The target is an anti-sigma factor antagonist from Actinokineospora, or possibly one domain of it.

Target sequence: MTSEGIGSAVVVPVGDRVDADTLGAVADHIPTRPAAIVLDLTAVSFLDSAALSLLVTEHNRCADHGIPLRLVADTSVVTRPIELTGLDRLLDIHPTVESAVRAE

Starting nanobody, the binder, numbered sequentially: QVQLVETGGGLVQAGGSLRLSCAASGNTSIPDLMGWYRQAPGKQRELVAAITVGGGAIYADSVQGRFTISRDNAKNAVYLQMNSLTPEDTAVYFCNANQRREDRPGLVDRYWGQGTQVTVSS

All structures and binding effects here are calculated, and only experiments could confirm them.

What does p.Val108Ser do in the binder's CDR3? Val108 has no dependable contacts, because the starting design has no reliable modelled pose. Predicted binding becomes far stronger, making this the best design so far. Ser108 hydrogen-bonds to target His59, so a small polar side chain may help anchor the loop.

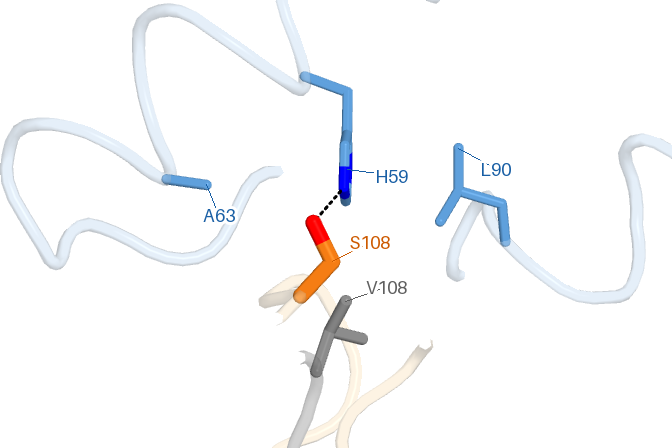
The p.Val108Ser site beside target His59, Ala63 and Leu90, with the old side chain gray, the new one orange and target residues blue. The close-ups each come from a single predicted structure, whose polar contacts are dashed; the text follows the consensus of the predictions, so the two can differ.

How does p.Gly106Leu fare in the same loop? Gly106 grazes target His59, Pro68, Leu69 and Asp92. The variant is a much poorer predicted binder and is dropped. No convincing pose remains, perhaps because the loop needs glycine's compactness or flexibility.

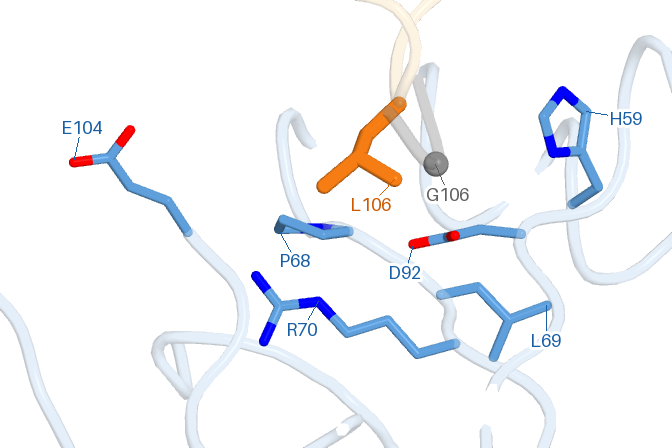
The p.Gly106Leu site near target His59, Pro68, Leu69 and Asp92.

What follows from p.Ser108Lys, which replaces the serine bonded to target His59? Predicted affinity falls sharply, so serine stays. The binder has no reliable pose, and long, charged lysine probably cannot reproduce serine's short-range hydrogen bond.

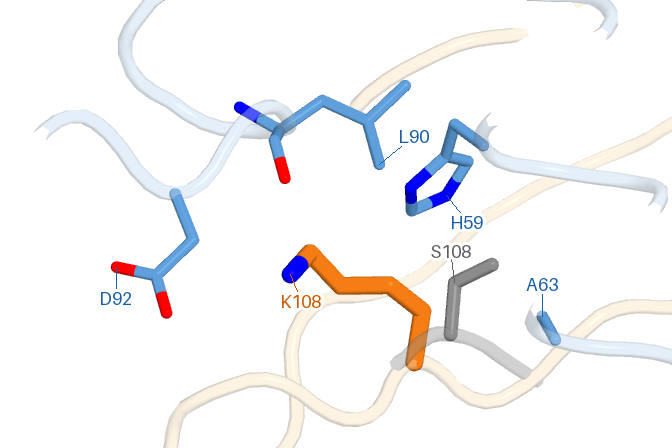
The p.Ser108Lys site near target His59, Ala63 and Leu90.

What happens with p.Gly54Ala and p.Asn98Gln together? Gly54 in CDR2 makes no lasting contact, while Asn98 in CDR3 hydrogen-bonds to target Asn60. Predicted affinity is higher, and both mutations enter the best design so far. Ala54 remains uninvolved, while Gln98 keeps the bond and also reaches target Leu90, although binder Arg100 loses its hydrogen bond to the backbone of target Arg89. Glutamine's extra length may help, but neither mutation is tested alone.

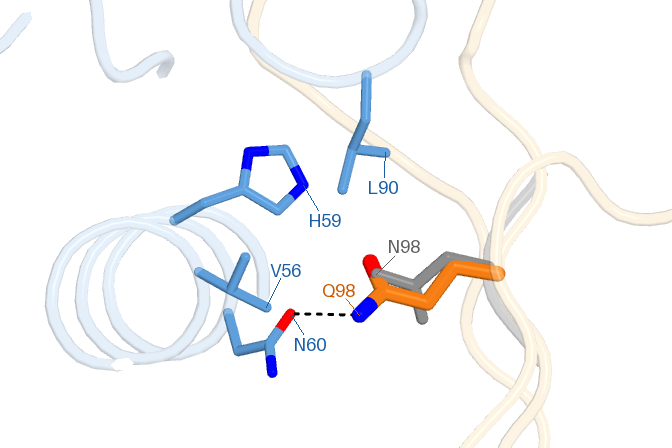
The p.Asn98Gln site with target Asn60 and Leu90.

How do p.Leu107His and p.Arg110Tyr affect CDR3? Leu107 lies against target Ala63, Gly66, Ile67 and Pro68, while Arg110 rests on target Asn60 and forms a salt bridge with Asp64. The pair is expected to reduce affinity greatly and is discarded. The pose shifts, and neither new residue holds a contact. Polar histidine may suit leucine's nonpolar patch poorly, though either mutation could be responsible.

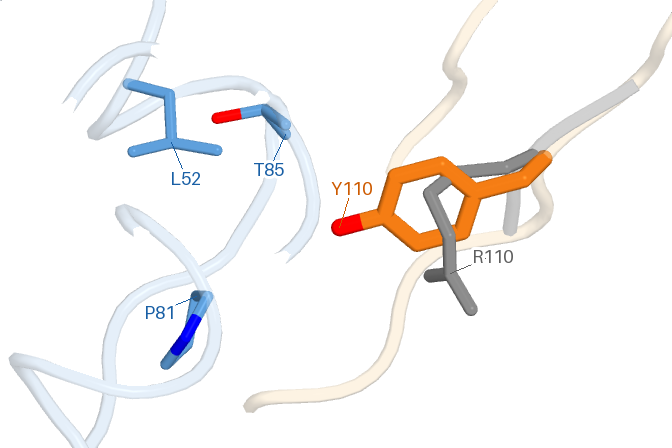
The p.Arg110Tyr site, with the old binder laid onto the new pose, near target Leu52, Pro81 and Thr85.

What about p.Thr52Leu with p.Arg110Lys? Thr52 in CDR2 hydrogen-bonds to the backbone of target Thr85 and sits against Thr85, Gly86 and Leu87, while Arg110 pairs with target Asp64. Predicted binding is far weaker, and neither is kept. No dependable pose emerges. Lysine preserves the charge but leucine lacks threonine's hydroxyl, a plausible though unproven cause.

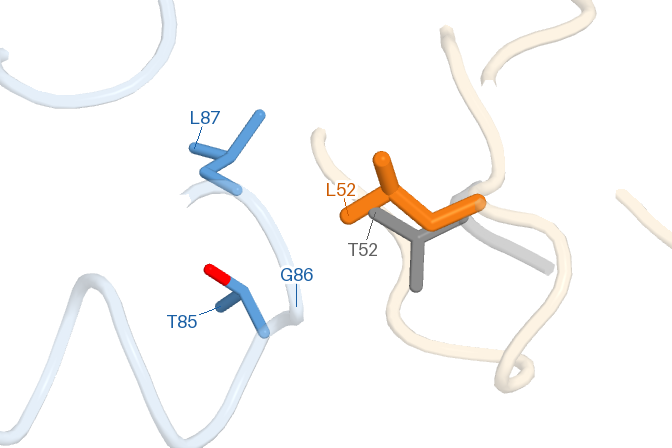
The p.Thr52Leu site with target Thr85, Gly86 and Leu87.

What comes of p.Gly56Ala and p.Leu107Val? Gly56 in CDR2 brushes target Thr85, and Leu107 covers the patch around target Pro68. This trial gives a much poorer predicted binder and is set aside. Ala56 settles against Thr85, and binder Asp32 and Leu33 reach target Leu90. However, Val107 loses its patch, possibly being too short, and binder Ser108 no longer bonds to target His59.

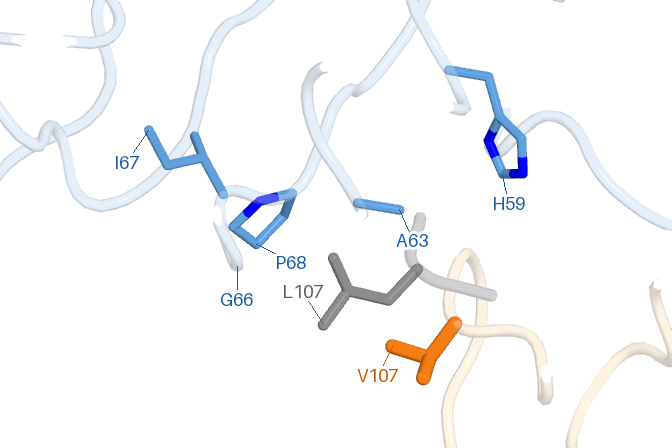
The p.Leu107Val site with target Ala63, Gly66, Ile67 and Pro68.

How does the binder respond to p.Gly55Leu and p.Ser108Thr? Gly55 in CDR2 has no stable contact, while Ser108 bonds to target His59. Predicted affinity is lower, so both are dropped. Leu55 finds no partner. Thr108 touches target His59 and Leu90 without the hydrogen bond, and binder Gln98 loses Leu90. Threonine's added methyl group may turn its hydroxyl away.

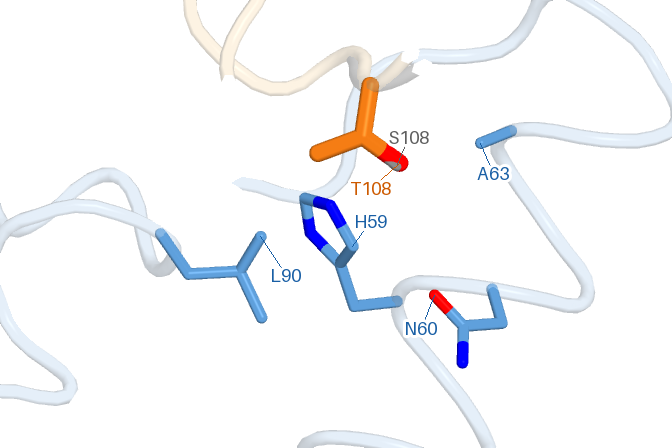
The p.Ser108Thr site with target His59 and Leu90.

What do p.Pro105Leu and p.Gly106Asp do in CDR3? Both original residues skim the target around Pro68 and Asp92. Together the mutations are predicted to be very harmful and are not retained. Leu105 loses touch, Asp106 leans on Pro68, and binder Leu107 leaves target Gly66 and Ile67. The proline and glycine probably shape the loop to position Leu107.

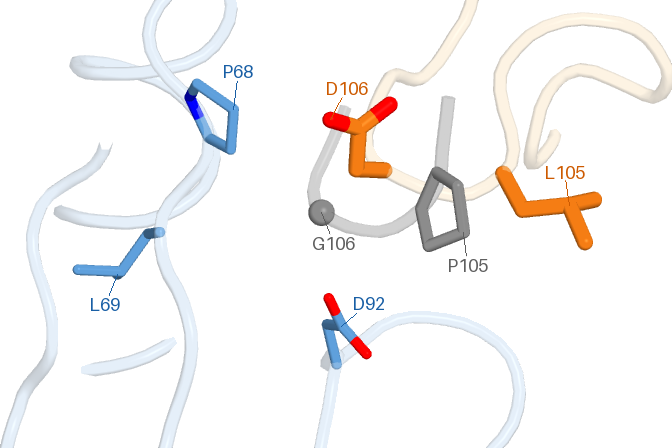
The p.Pro105Leu and p.Gly106Asp sites with target Pro68, Leu69 and Asp92.

What results from p.Gln98Phe with p.Pro105Ser? Gln98 bonds to target Asn60 and touches Leu90, while Pro105 grazes target Pro68 and Asp92. Predicted binding weakens greatly, and the pair is discarded. Phe98 touches the same partners but cannot hydrogen-bond, and Ser105 only brushes Pro68. Binder Leu33 and Arg100 gain target Leu90, while binder Leu107 loses target Ala63. Lost polarity or a looser loop could be the cause.

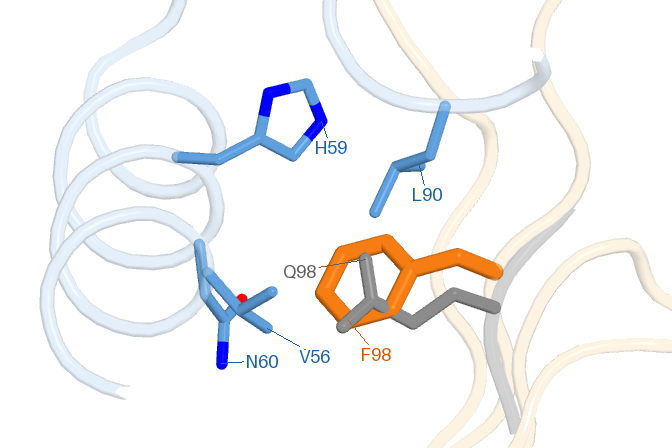
The p.Gln98Phe site with target Val56, Asn60 and Leu90.

How do p.Asp32Asn and p.Arg104Tyr fare? Asp32 in CDR1 forms a salt bridge with target Arg89, and Arg104 in CDR3 lightly touches target Glu4 and Gly66. Predicted affinity is much lower, so neither carries forward. Asn32 only grazes Arg89, and Tyr104 holds no contact. Losing the charge pair probably contributes.

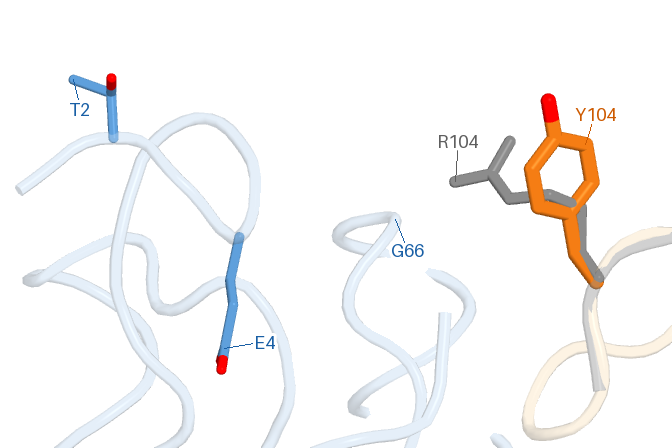
The p.Arg104Tyr site near target Thr2, Glu4 and Gly66.

What is the effect of p.Gln98Lys with p.Leu107Phe? Gln98 engages target Asn60 and Leu90, and Leu107 rests on the Pro68 patch. The result is a far poorer predicted binder and is dropped. With no reliable pose to inspect, lysine's charge and phenylalanine's bulk are both possible causes.

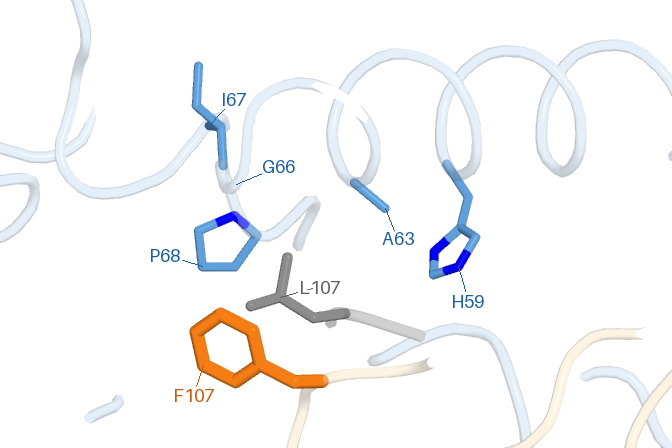
The p.Leu107Phe variant laid onto the earlier pose, near target Ala63, Gly66, Ile67 and Pro68.

What if p.Gly106Leu is combined with p.Arg110Glu? Gly106 skims the target around Leu69, and Arg110 pairs with target Asp64. Predicted affinity drops steeply, and both are left behind. The pose is again unreliable, as it was with Leu106 alone, so any repulsion between Glu110 and Asp64 cannot be judged separately.

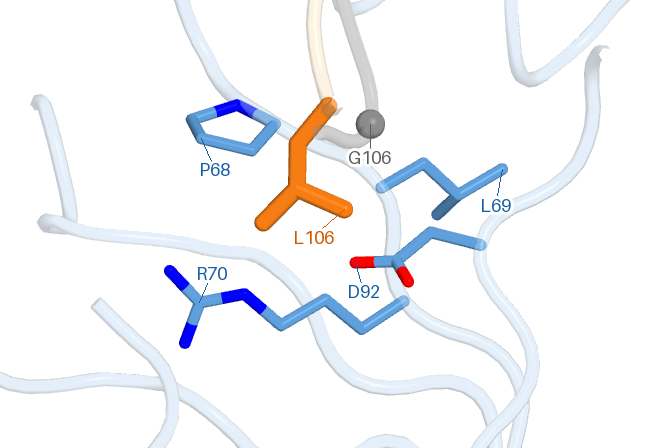
The p.Gly106Leu variant laid onto the earlier pose, near target Pro68, Leu69, Arg70 and Asp92.

How do p.Thr52Arg and p.Arg100Trp perform? Thr52 bonds to the backbone of target Thr85, while Arg100 in CDR3 lies against target Arg89 despite their like charges. The pair is expected to reduce affinity severely and is discarded. No credible pose survives. Tryptophan removes a possible repulsion, but either large replacement may be hard to accommodate.

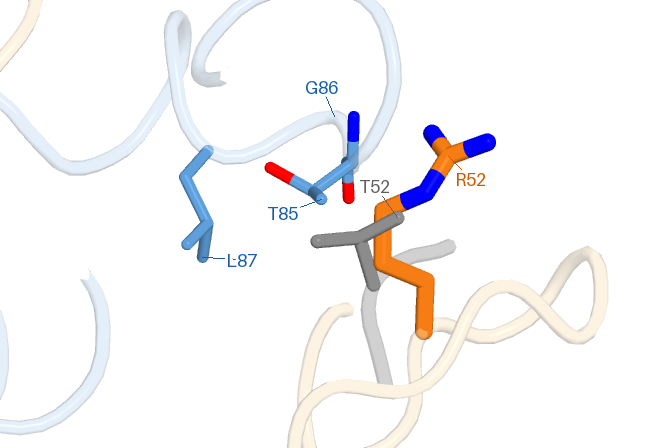
The p.Thr52Arg site with target Thr85, Gly86 and Leu87.

What changes with p.Tyr59Arg and p.Leu107Ser? Tyr59 in CDR2 hydrogen-bonds through its backbone to target Ser49, and Leu107 covers the Pro68 patch. Predicted binding is much weaker, so neither stays. Arg59 preserves the backbone bond, whereas Ser107 loses its contacts, suggesting that serine is too small and polar for this patch.

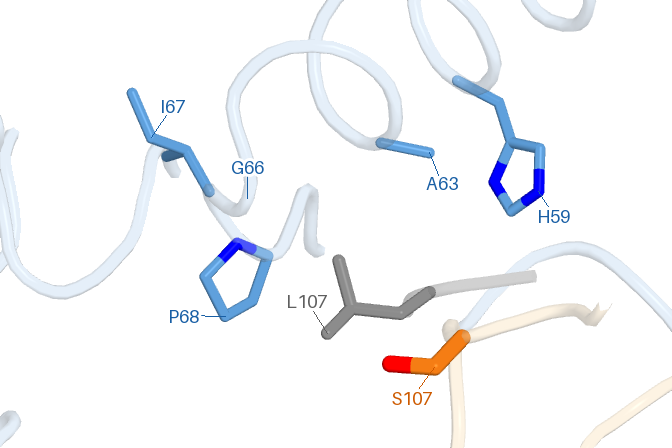
The p.Leu107Ser site with target Ala63, Gly66, Ile67 and Pro68.

What does p.Asp32Asn do alone to the aspartate paired with target Arg89? It is predicted to be harmful and is dropped. Asn32 merely brushes Arg89, and new contact between binder Arg100 and target Leu90 does not compensate. Since asparagine is similar in shape, the negative charge probably matters. The larger predicted loss alongside Tyr104 suggests that tyrosine adds its own cost.

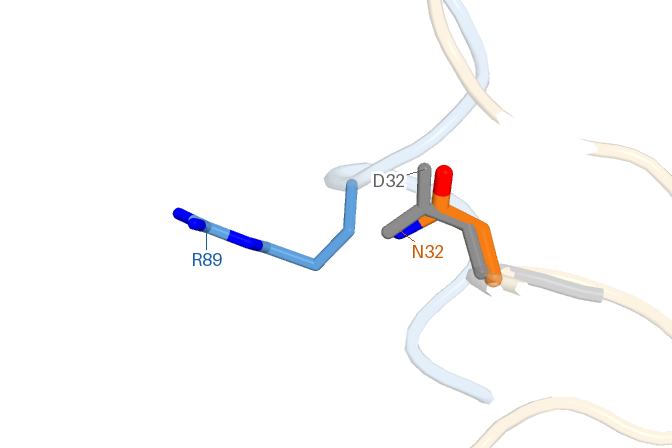
The p.Asp32Asn site with target Arg89.

What follows from p.Arg104Ile with p.Arg110Leu? Arg104 grazes target Glu4 and Gly66, while Arg110 engages target Asn60 and Asp64. Predicted affinity is about the same, and the best design so far stands. Neither new residue holds a contact and the binder sits differently, so these contacts do not explain the result.

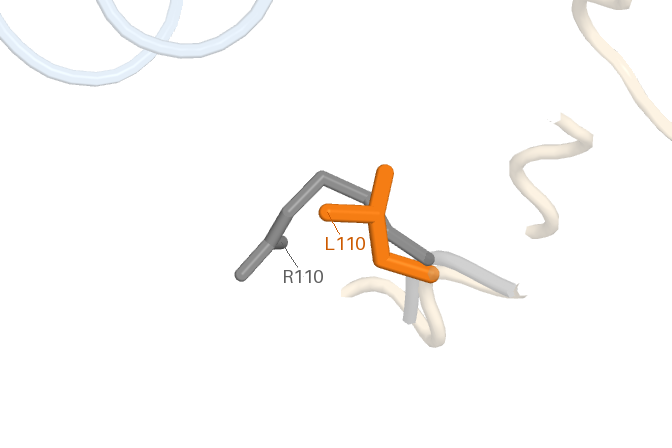
The p.Arg110Leu site, with the old binder laid onto the new pose and no target residue close enough to draw.

How does p.Leu107Tyr fare alone, replacing the leucine on target Ala63, Gly66, Ile67 and Pro68? The variant is a poorer predicted binder, so leucine stays. Tyr107 keeps Gly66 and Pro68 but loses Ala63 and Ile67. A flat ring seems to fit this patch less fully than leucine's branched chain.

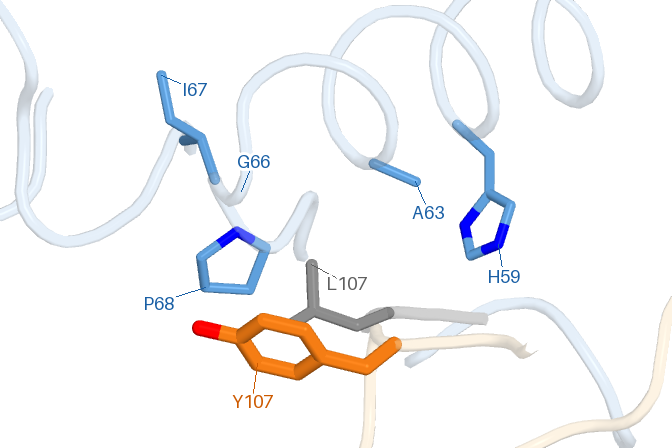
The p.Leu107Tyr site with target Ala63, Gly66, Ile67 and Pro68.

What happens with p.Thr28Ile and p.Arg110Asn? Thr28 in CDR1 has no lasting contact, while Arg110 touches target Asn60 and pairs with Asp64. Predicted binding is far stronger, and both join the best design so far. Ile28 stays uninvolved. Asn110 hydrogen-bonds to target Asp64 and to Asn60's side chain and backbone, and rests on Ala63. Binder framework Arg45 takes over the Asp64 salt bridge, while binder Tyr37 and Gln98 touch Asn60 without their former hydrogen bonds. The compact amide probably suits this helix, though the mutations are not tested separately.

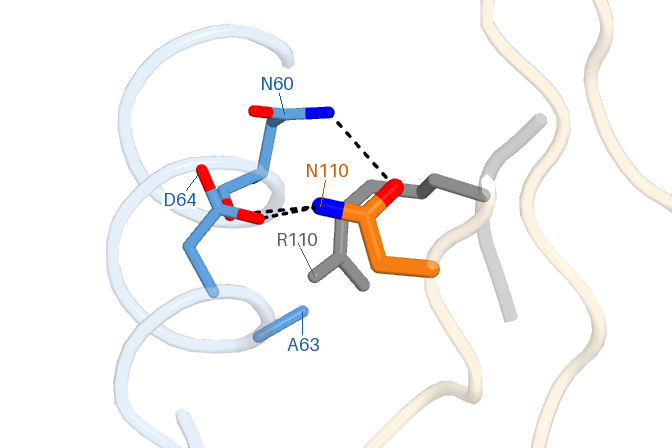
The p.Arg110Asn site with target Asn60, Ala63 and Asp64.

The best design overall carries p.Thr28Ile, p.Gly54Ala, p.Asn98Gln, p.Val108Ser and p.Arg110Asn. It is a far better predicted binder than the start, with a confidently modelled interface.

Final sequence: QVQLVETGGGLVQAGGSLRLSCAASGNISIPDLMGWYRQAPGKQRELVAAITVAGGAIYADSVQGRFTISRDNAKNAVYLQMNSLTPEDTAVYFCNAQQRREDRPGLSDNYWGQGTQVTVSS

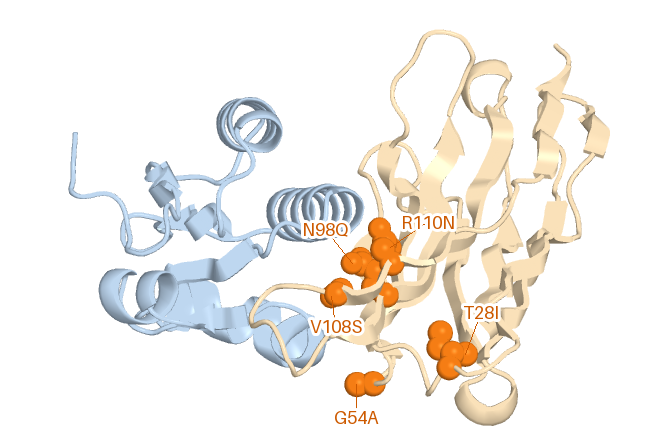
The final complex, with the target pale blue, the binder pale orange and side chains that differ from the start as orange spheres.

The predictions favor compact polar groups against the target helix bearing His59, Asn60 and Asp64: binder Ser108 for His59, and Asn110 for Asn60 and Asp64, supported by Asn96, Gln98 and framework Tyr37, Arg45 and Trp112. They favor leucine at binder position 107 on the patch around target Pro68, preceded by Pro105 and Gly106, whose backbones bond to target Arg70 and Leu69 respectively. Target Arg89 appears to want the negative charge of binder Asp32, and the backbone of target Thr85 a small hydrogen-bonding partner like binder Thr52.

In the binder, the predictions argue against enlarging Gly106 or Ser108, neutralizing Asp32, or replacing Leu107 with smaller, polar or aromatic residues. Bulky residues at 52 and phenylalanine or lysine at 98 also look unfavorable, though that evidence comes only from paired mutations.